The target was a protein of the vicinal oxygen chelate (VOC) family from Alphaproteobacteria, possibly represented here by a single domain. The site considered was a mostly helical surface with adjoining loops.

Target sequence: MTAGLGRLILYTHRLEATAAFYSRYFGYEVHRQDGDRIVELRPPASGAVLMLHPAAKGQRQGQSLVKLVFDVKDVEAFCAAAKADGLTFGPIHKAEGYLFANAKDPSGNSISVSSRAFAQGSEKAG

The binder was a nanobody (VHH) with this starting sequence: EVQLVESGGGLVQAGGFLRLSCELRGSISSTGYMAWFRQAPGKEREFVAGMGMRTHYAEFVKGRFTISRDNAKSTVYLQMSSLKPEDTAIYFCARLNAASTTFKAESFDYWGRGTQVTVSS

This is the structural model for those sequences.
């Protein structure tokens, strides 16, 4: 018997803005139920569900050491399309056989887009 | 200065089609997220469709309308088909504030003057 990582909970003071961000740039489906404080972001294909939970009054945003990495085949094309739509990634970094770029979501969570998942024979990647 | 210019409205019979256009003019290098809203007499403006990297449709028009864009012309289109008398409204083009990630009407900071669509029985 095994268990997969099914859900990530993101605590946020900016629930609506953060939900719109993942829907807008990454294609997540936004699901809400009346009376539920949590917004569920369901991925367009595979991957874990992102659950947005209201943060406690004293919780600071952007304190996590966790980064959300989105697998894309063409980092340059993705970043160009995102910029046309209002999201500017940082510089595109070149690694062994793949590219990646970083940004933050509206809650201050670190994210990146990376082509590492599509690299062929990239066994030297650090 | 940013200006949004709608065109393509008019009178059409039920079951017909129209193509609305919205040209973005001014010193802006991209369309960003552009949306169509509509307002029938006596009603509030309501979201119809929006497009950026992702495309969104209001439930009431899903399947009948298609939003698209031509970045070379800085133009966003709304292809409307299977039109119903209930689709009669002024259609407005709007651009989302670059710093906003919500799609409520107050998050749009540039608006066109609108184009009338009238669907007769």
């Amino acid at each position: 018997m095994t268990a997969g990582l099914g859900r990530l909970i993101l605590y946020t003071h900016r629930l609506e803005a953060t939900a719109a961000f993942y829907s807008r740039y990454f294609g997540y489906e936004v699901h809400r139920q009346d009376g539920d404080r949590i917004v569920e972001l369901r991925p367009p294909a595979s991957g874990a569900v992102l659950m947005l939970h209201p943060a406690a009054k004293g919780q600071r945003q952007g304190q996590s050491l966790v980064k959300l990495v989105f697998d894309v085949k063409d980092v340059e094309a993705f970043c160009a399309a995102a910029k046309a739509d209002g999201l500017t990634f940082g510089p595109i970094h070149k690694a062994e056989g793949y590219l990646f770029a970083n940004a933050k979501d509206p809650s201050g969570n670190s994210i990146s887009v990376s082509s590492r998942a599509f690299a062929q024979g990239s066994e030297k990647a650090g | 200065e940013v200006q949004l210019v709608e065109s393509g409205g008019g009178l059409v019979q039920a079951g017909g089609f129209l193509r609305l256009s919205c040209e973005l003019r001014g010193s802006i290098s991209s369309t960003g997220y552009m949306a169509w809203f509509r307002q029938a007499p006596g009603k509030e403006r309501e979201f119809v469709a929006g497009m950026g990297m992702r495309t969104h449709y209001a439930e009431f028009v899903k399947g009948r309308f298609t939003i698209s864009r031509d970045n070379a012309k800085s133009t966003v289109y709304l292809q409307m088909s299977s039109l119903k008398p209930e689709d009669t409204a002024i259609y407005f083009c709007a651009r989302l504030n670059a710093a906003s990630t919500t799609f409520k009407a107050e998050s749009f900071d540039y608006w066109g003057r609108g184009t009338q669509v009238t669907v007769s029985s």

Each chain was numbered sequentially, without an antibody numbering scheme. The target site included aromatic residues (Y25, F26, F78), several alanines and charged residues (R14, E16, R24, D85). All structures and outcomes came from computation, and no affinity was measured.

Each mutant was compared with its parent, the best design up to that point. The initial parent was the starting nanobody, which could not be placed reliably on the target.

Mutant 1 combined Y33Q, R54S and F103L, in binding loops CDR1, CDR2 and CDR3 respectively, and was predicted to be harmful. It removed two aromatic rings and a positive charge. Neither parent nor mutant had a dependable binding mode, so contacts could not explain the decline.

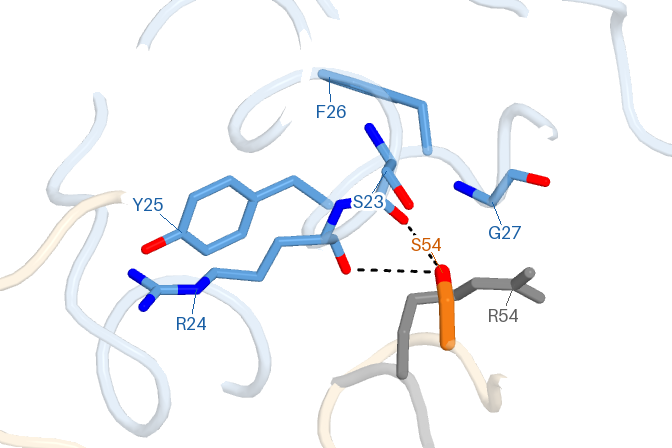
Binder swap R54S near target residues S23, R24, Y25, F26 and G27, with the old side chain gray, the new one orange and the target residues blue. Only one of the repeated predictions is pictured each time, with dashes for its possible hydrogen bonds; the text goes by what most predictions agree on, which may be fewer bonds.

In mutant 2, the CDR3 swaps L96F, T101E and F103Y were together predicted to be harmful. The loop gained aromatic bulk and a negative charge, but its placement on the target stayed uncertain.

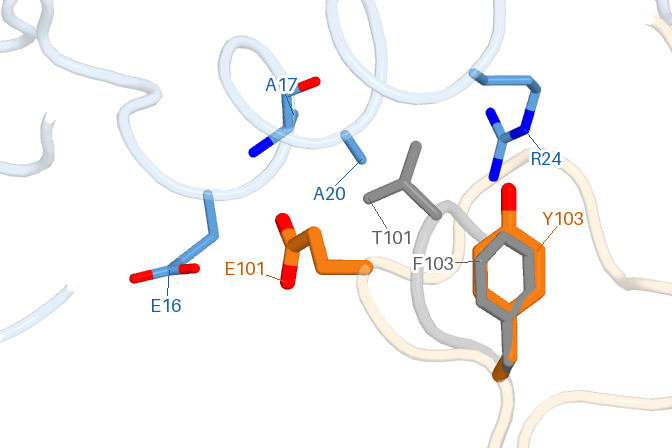
T101E and F103Y near target E16, A17, A20 and R24, with the parent overlaid on the mutant's pose.

Pairing Y33D with R54S in mutant 3 was predicted to be harmful. Both swaps shortened a side chain and made the net charge more negative, and no trustworthy interface emerged.

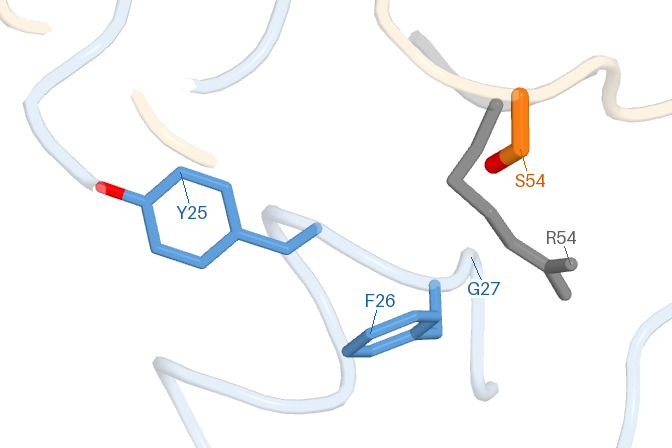
R54S beside target Y25, F26 and G27, with the parent superimposed on the mutant.

Mutant 4 carried R54E and T101N, a combination predicted to be harmful. Reversing a charge in CDR2 while adding an amide in CDR3 left the binding mode unresolved.

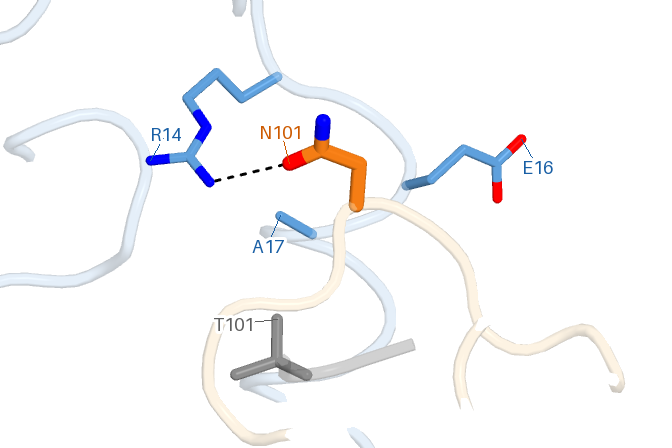
T101N near target R14, E16 and A17, with the parent overlaid.

For mutant 5, G52L with F103K, the predicted effect was harmful. A flexible CDR2 glycine became bulky and a CDR3 ring gave way to a charged chain, but neither swap could be singled out.

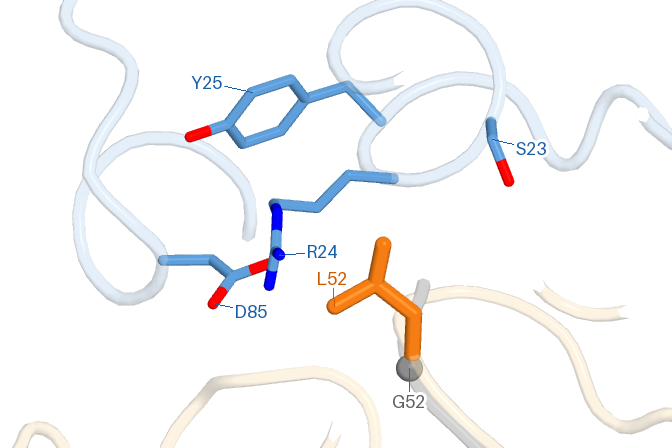
G52L near target S23, R24, Y25 and D85, with the parent superimposed.

M53V and S100W, in mutant 6, were predicted to be harmful. A shorter, branched side chain in CDR2 and a large ring in CDR3 yielded no contacts reliable enough to interpret.

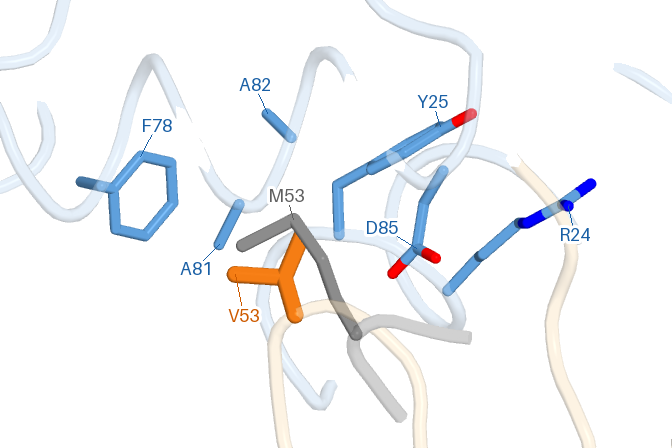
M53V among target Y25, F78, A81, A82 and D85.

The single swap G52N in mutant 7 was predicted to be harmful. Glycine allows backbone shapes that are less accessible to other residues, so lost flexibility or crowding might have accounted for both this result and the one with leucine, although no reliable structure supported that inference.

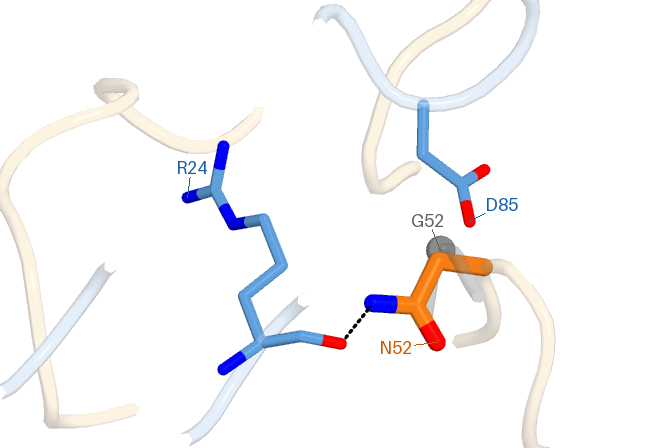
G52N near target R24 and D85.

Mutant 8, M53Y, was predicted to be harmful. It exchanged a slender, flexible side chain for a broad ring, and the nanobody's position on the target remained in doubt.

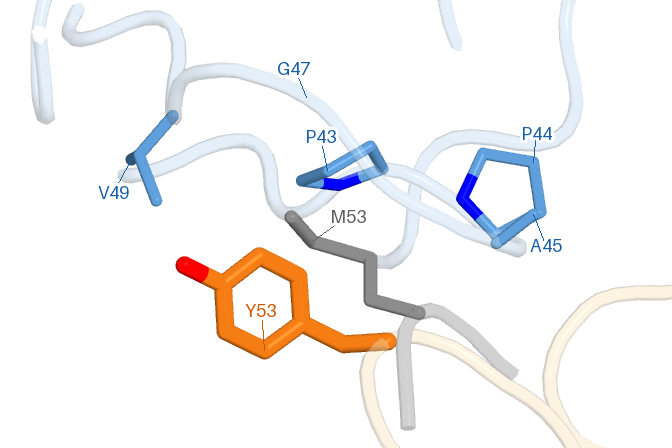
M53Y near target P43, P44, A45, G47 and V49, with the parent overlaid.

Combining M53I with T102G in mutant 9 was predicted to be harmful. Isoleucine kept binder position 53 hydrophobic but added branching, and glycine probably loosened CDR3. The complex was too uncertain to show which mattered.

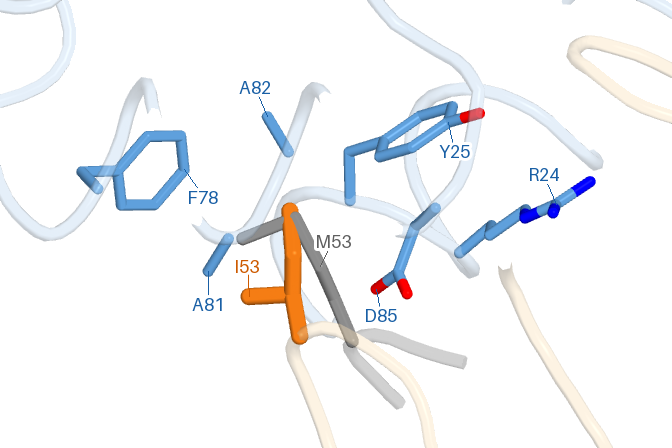
M53I among target Y25, F78, A81, A82 and D85.

In mutant 10, S30M and M53Q had a harmful predicted effect. CDR1 became more hydrophobic and CDR2 more polar, again without a credible binding mode.

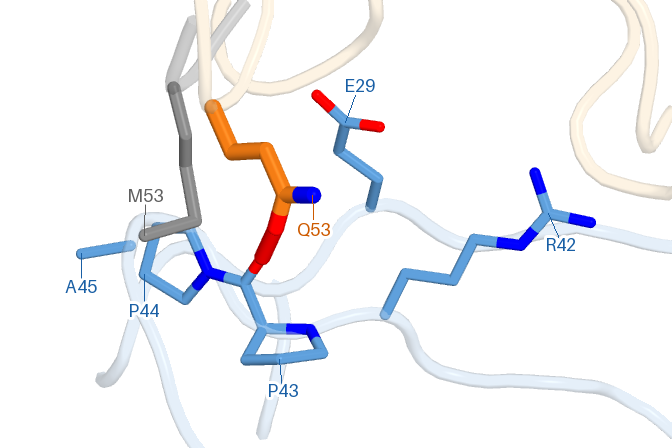
M53Q near target E29, R42, P43, P44 and A45, with the parent superimposed.

Mutant 11, F103L alone, was predicted to be harmless but brought no gain. Its placement remained uncertain, and the starting nanobody stayed the parent. The result suggested that the decline in mutant 1 had involved Y33Q, R54S or both.

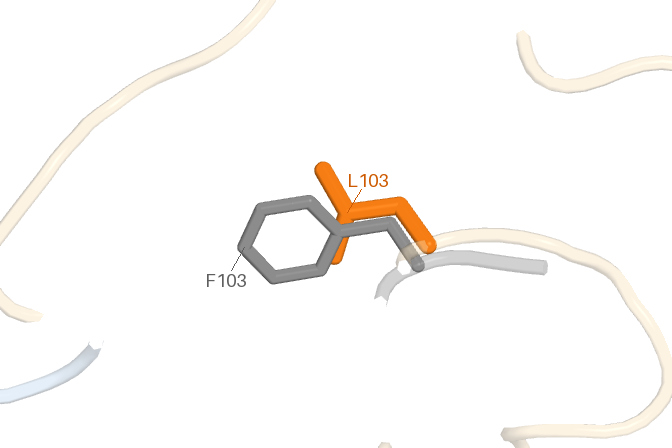
F103L with the parent overlaid and no target residue near enough to draw.

Mutant 12, R54W, was predicted to be very helpful. Whereas the arginine parent had no settled position, the CDR2 tryptophan lay against target Y25, F26, G27 and P44, where a helix met neighboring loops, and hydrogen-bonded to the Y25 backbone. Tryptophan offers a broad nonpolar face and an NH donor in one rigid group, which probably suited this patch better than arginine, serine or glutamate. Beside it, binder M53 rested among hydrophobic target residues. This mutant became the parent.

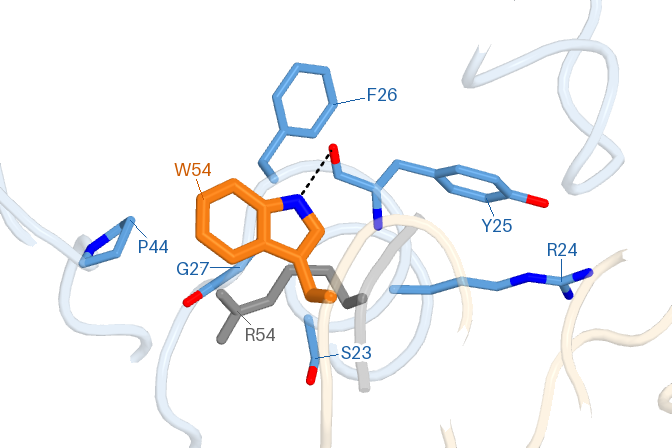
R54W beside target Y25, F26, G27 and P44.

M53A, in mutant 13, was predicted to be very harmful. The parent's methionine had nestled against target Y25, F78, A81, A82 and D85, with its backbone hydrogen-bonded to D85. With alanine, the nanobody could no longer be placed reliably. Because alanine retains the same backbone groups, lost side-chain packing was the likely cause, and W54 appeared to need this neighbor.

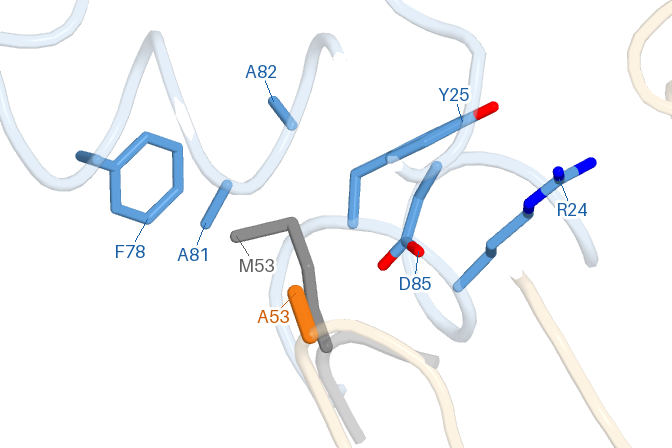
M53A among target Y25, F78, A81, A82 and D85.

Mutant 14 joined Y33W with T102P and was predicted to be harmful. Binder position 33 lost its backbone hydrogen bond to target D85, position 102 left target E16, and both new side chains leaned on target R24. Elsewhere, binder M53, T101 and F103 lost their packing against target D85, A17 and R24, respectively. The larger ring or the rigid proline may have shifted the loops, but their effects were not separated.

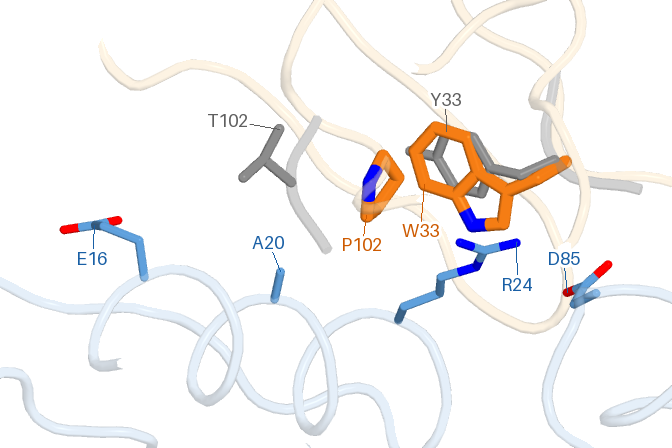
Y33W and T102P near target E16, A20, R24 and D85.

Together, W54Y and F103Y in mutant 15 were predicted to be harmful. Binder Y54 kept the hydrogen bond to the target Y25 backbone and the packing against Y25, F26 and G27, but no longer reached P44. Binder Y103 retained the packing against target A20 and R24 and added hydrogen bonds to their backbones. The smaller ring at position 54 was a plausible cause, although a cost from F103Y could not be excluded. Added hydrogen bonds did not ensure a better design.

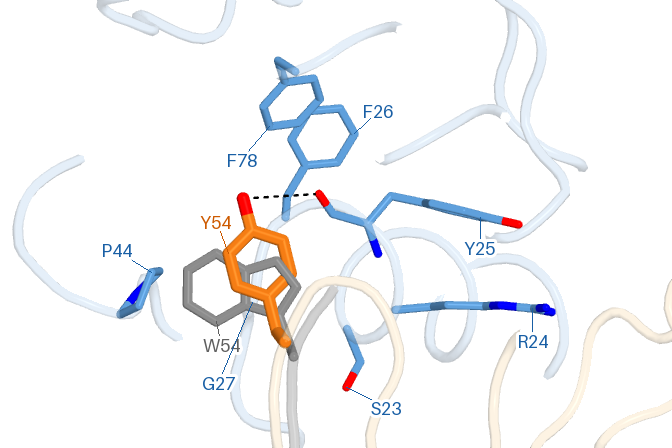
W54Y beside target Y25, F26, G27, P44 and F78.

Mutant 16, with S30F, H56E and N97S, was predicted to be very harmful. Binder S30 had touched target A84 and hydrogen-bonded to its backbone, whereas phenylalanine made no lasting contact. Binder H56 had bonded to both the side chain and backbone of target S23; glutamate kept only the side-chain bond, while lying against S23 and R24. N97S removed a marginal contact with target R24. Lost hydrogen bonds may have contributed, since neither a phenyl ring nor a carboxylate can donate one to a backbone carbonyl.

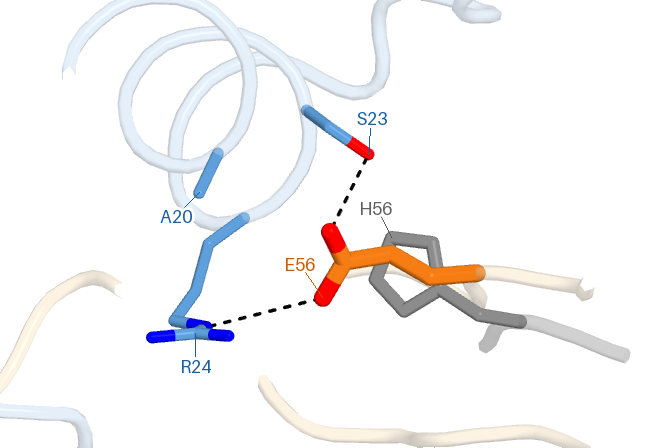
H56E near target A20, S23 and R24.

In mutant 17, T101E and D109A were predicted to be helpful. Binder position 101 traded packing against target A17 for a salt bridge with target R14, while position 109 had no persistent target contact before or after. The gain came despite losing the contacts of binder S30 with target A84 and the backbone bond from binder Y33 to target D85, so these appeared dispensable. Charge pairing offered a likely explanation, but D109A might have acted through the shape of CDR3. T101E had also appeared in the harmful mutant 2, with different companion swaps and without W54, so any benefit probably depended on context. Both swaps passed into the new parent.

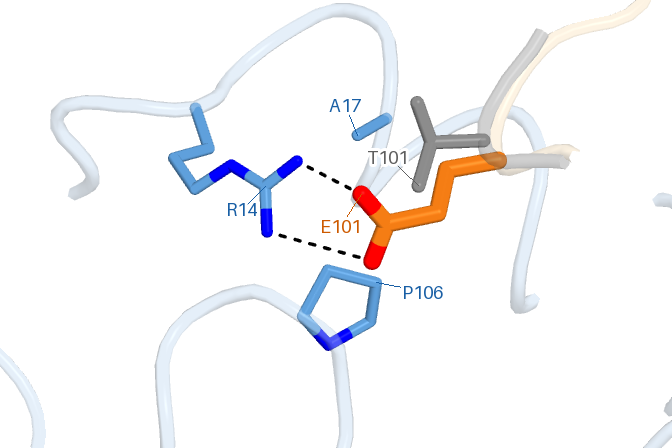
T101E near target R14, A17 and P106.

The swaps T31S, A98V and S100A in mutant 18 were predicted to be helpful. Binder A98 had only grazed target R24 and G86, whereas V98 hydrogen-bonded to R24 through its own backbone. Binder position 100 kept its backbone bond to R24, which evidently needed no serine hydroxyl, and position 31 still just brushed target A84. Binder M53 lost its packing against target D85 but retained the hydrogen bond. Branched valine may have steadied CDR3 in a shape that presented its backbone to R24, although no swap was tested alone. All three were kept.

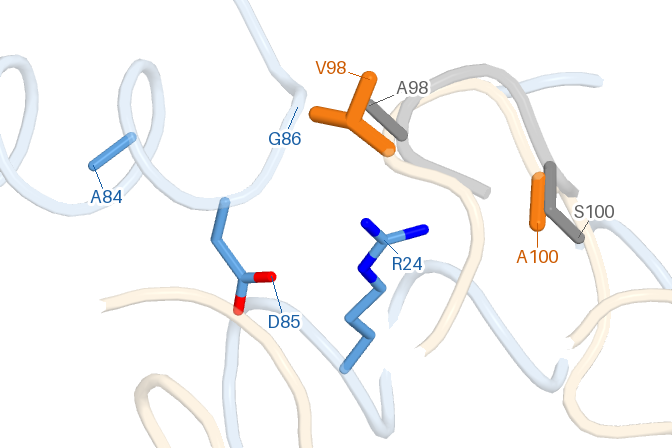
A98V and S100A near target R24, A84, D85 and G86.

Mutant 18 was the best design overall, carrying T31S, R54W, A98V, S100A, T101E and D109A. It was predicted to be far better than the starting nanobody, and its interface was modelled with confidence.

Final sequence: EVQLVESGGGLVQAGGFLRLSCELRGSISSSGYMAWFRQAPGKEREFVAGMGMWTHYAEFVKGRFTISRDNAKSTVYLQMSSLKPEDTAIYFCARLNVAAETFKAESFAYWGRGTQVTVSS

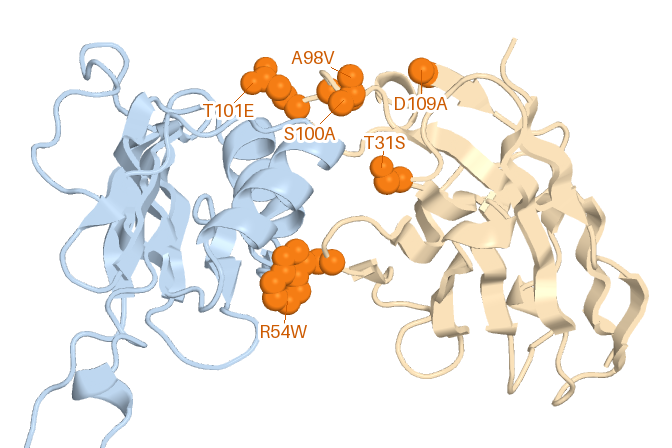
The final complex, with the target pale blue, the binder pale orange and the side chains that differ from the start as orange spheres.

For this target, the predictions favored a binder anchored by adjacent hydrophobic residues in CDR2: a long, flexible methionine at 53 against target Y25, F78, A81 and A82, and a tryptophan at 54 spanning target Y25, F26, G27 and P44. Nearby, binder H56 supplied hydrogen bonds to target S23. In CDR3, the favored arrangement surrounded target R24 with the nonpolar side chains of binder L96 and F103 and the backbones of V98 and A100. Complementary charges completed it, with binder E101 opposite target R14 and binder K104 opposite target E16. The clearest change to avoid was trimming binder M53 to alanine. On weaker evidence, from combined swaps or uncertain structures, the predictions also disfavored a smaller or charged residue at binder position 54, an acid at 56, replacing G52, and pairing tryptophan at 33 with proline at 102.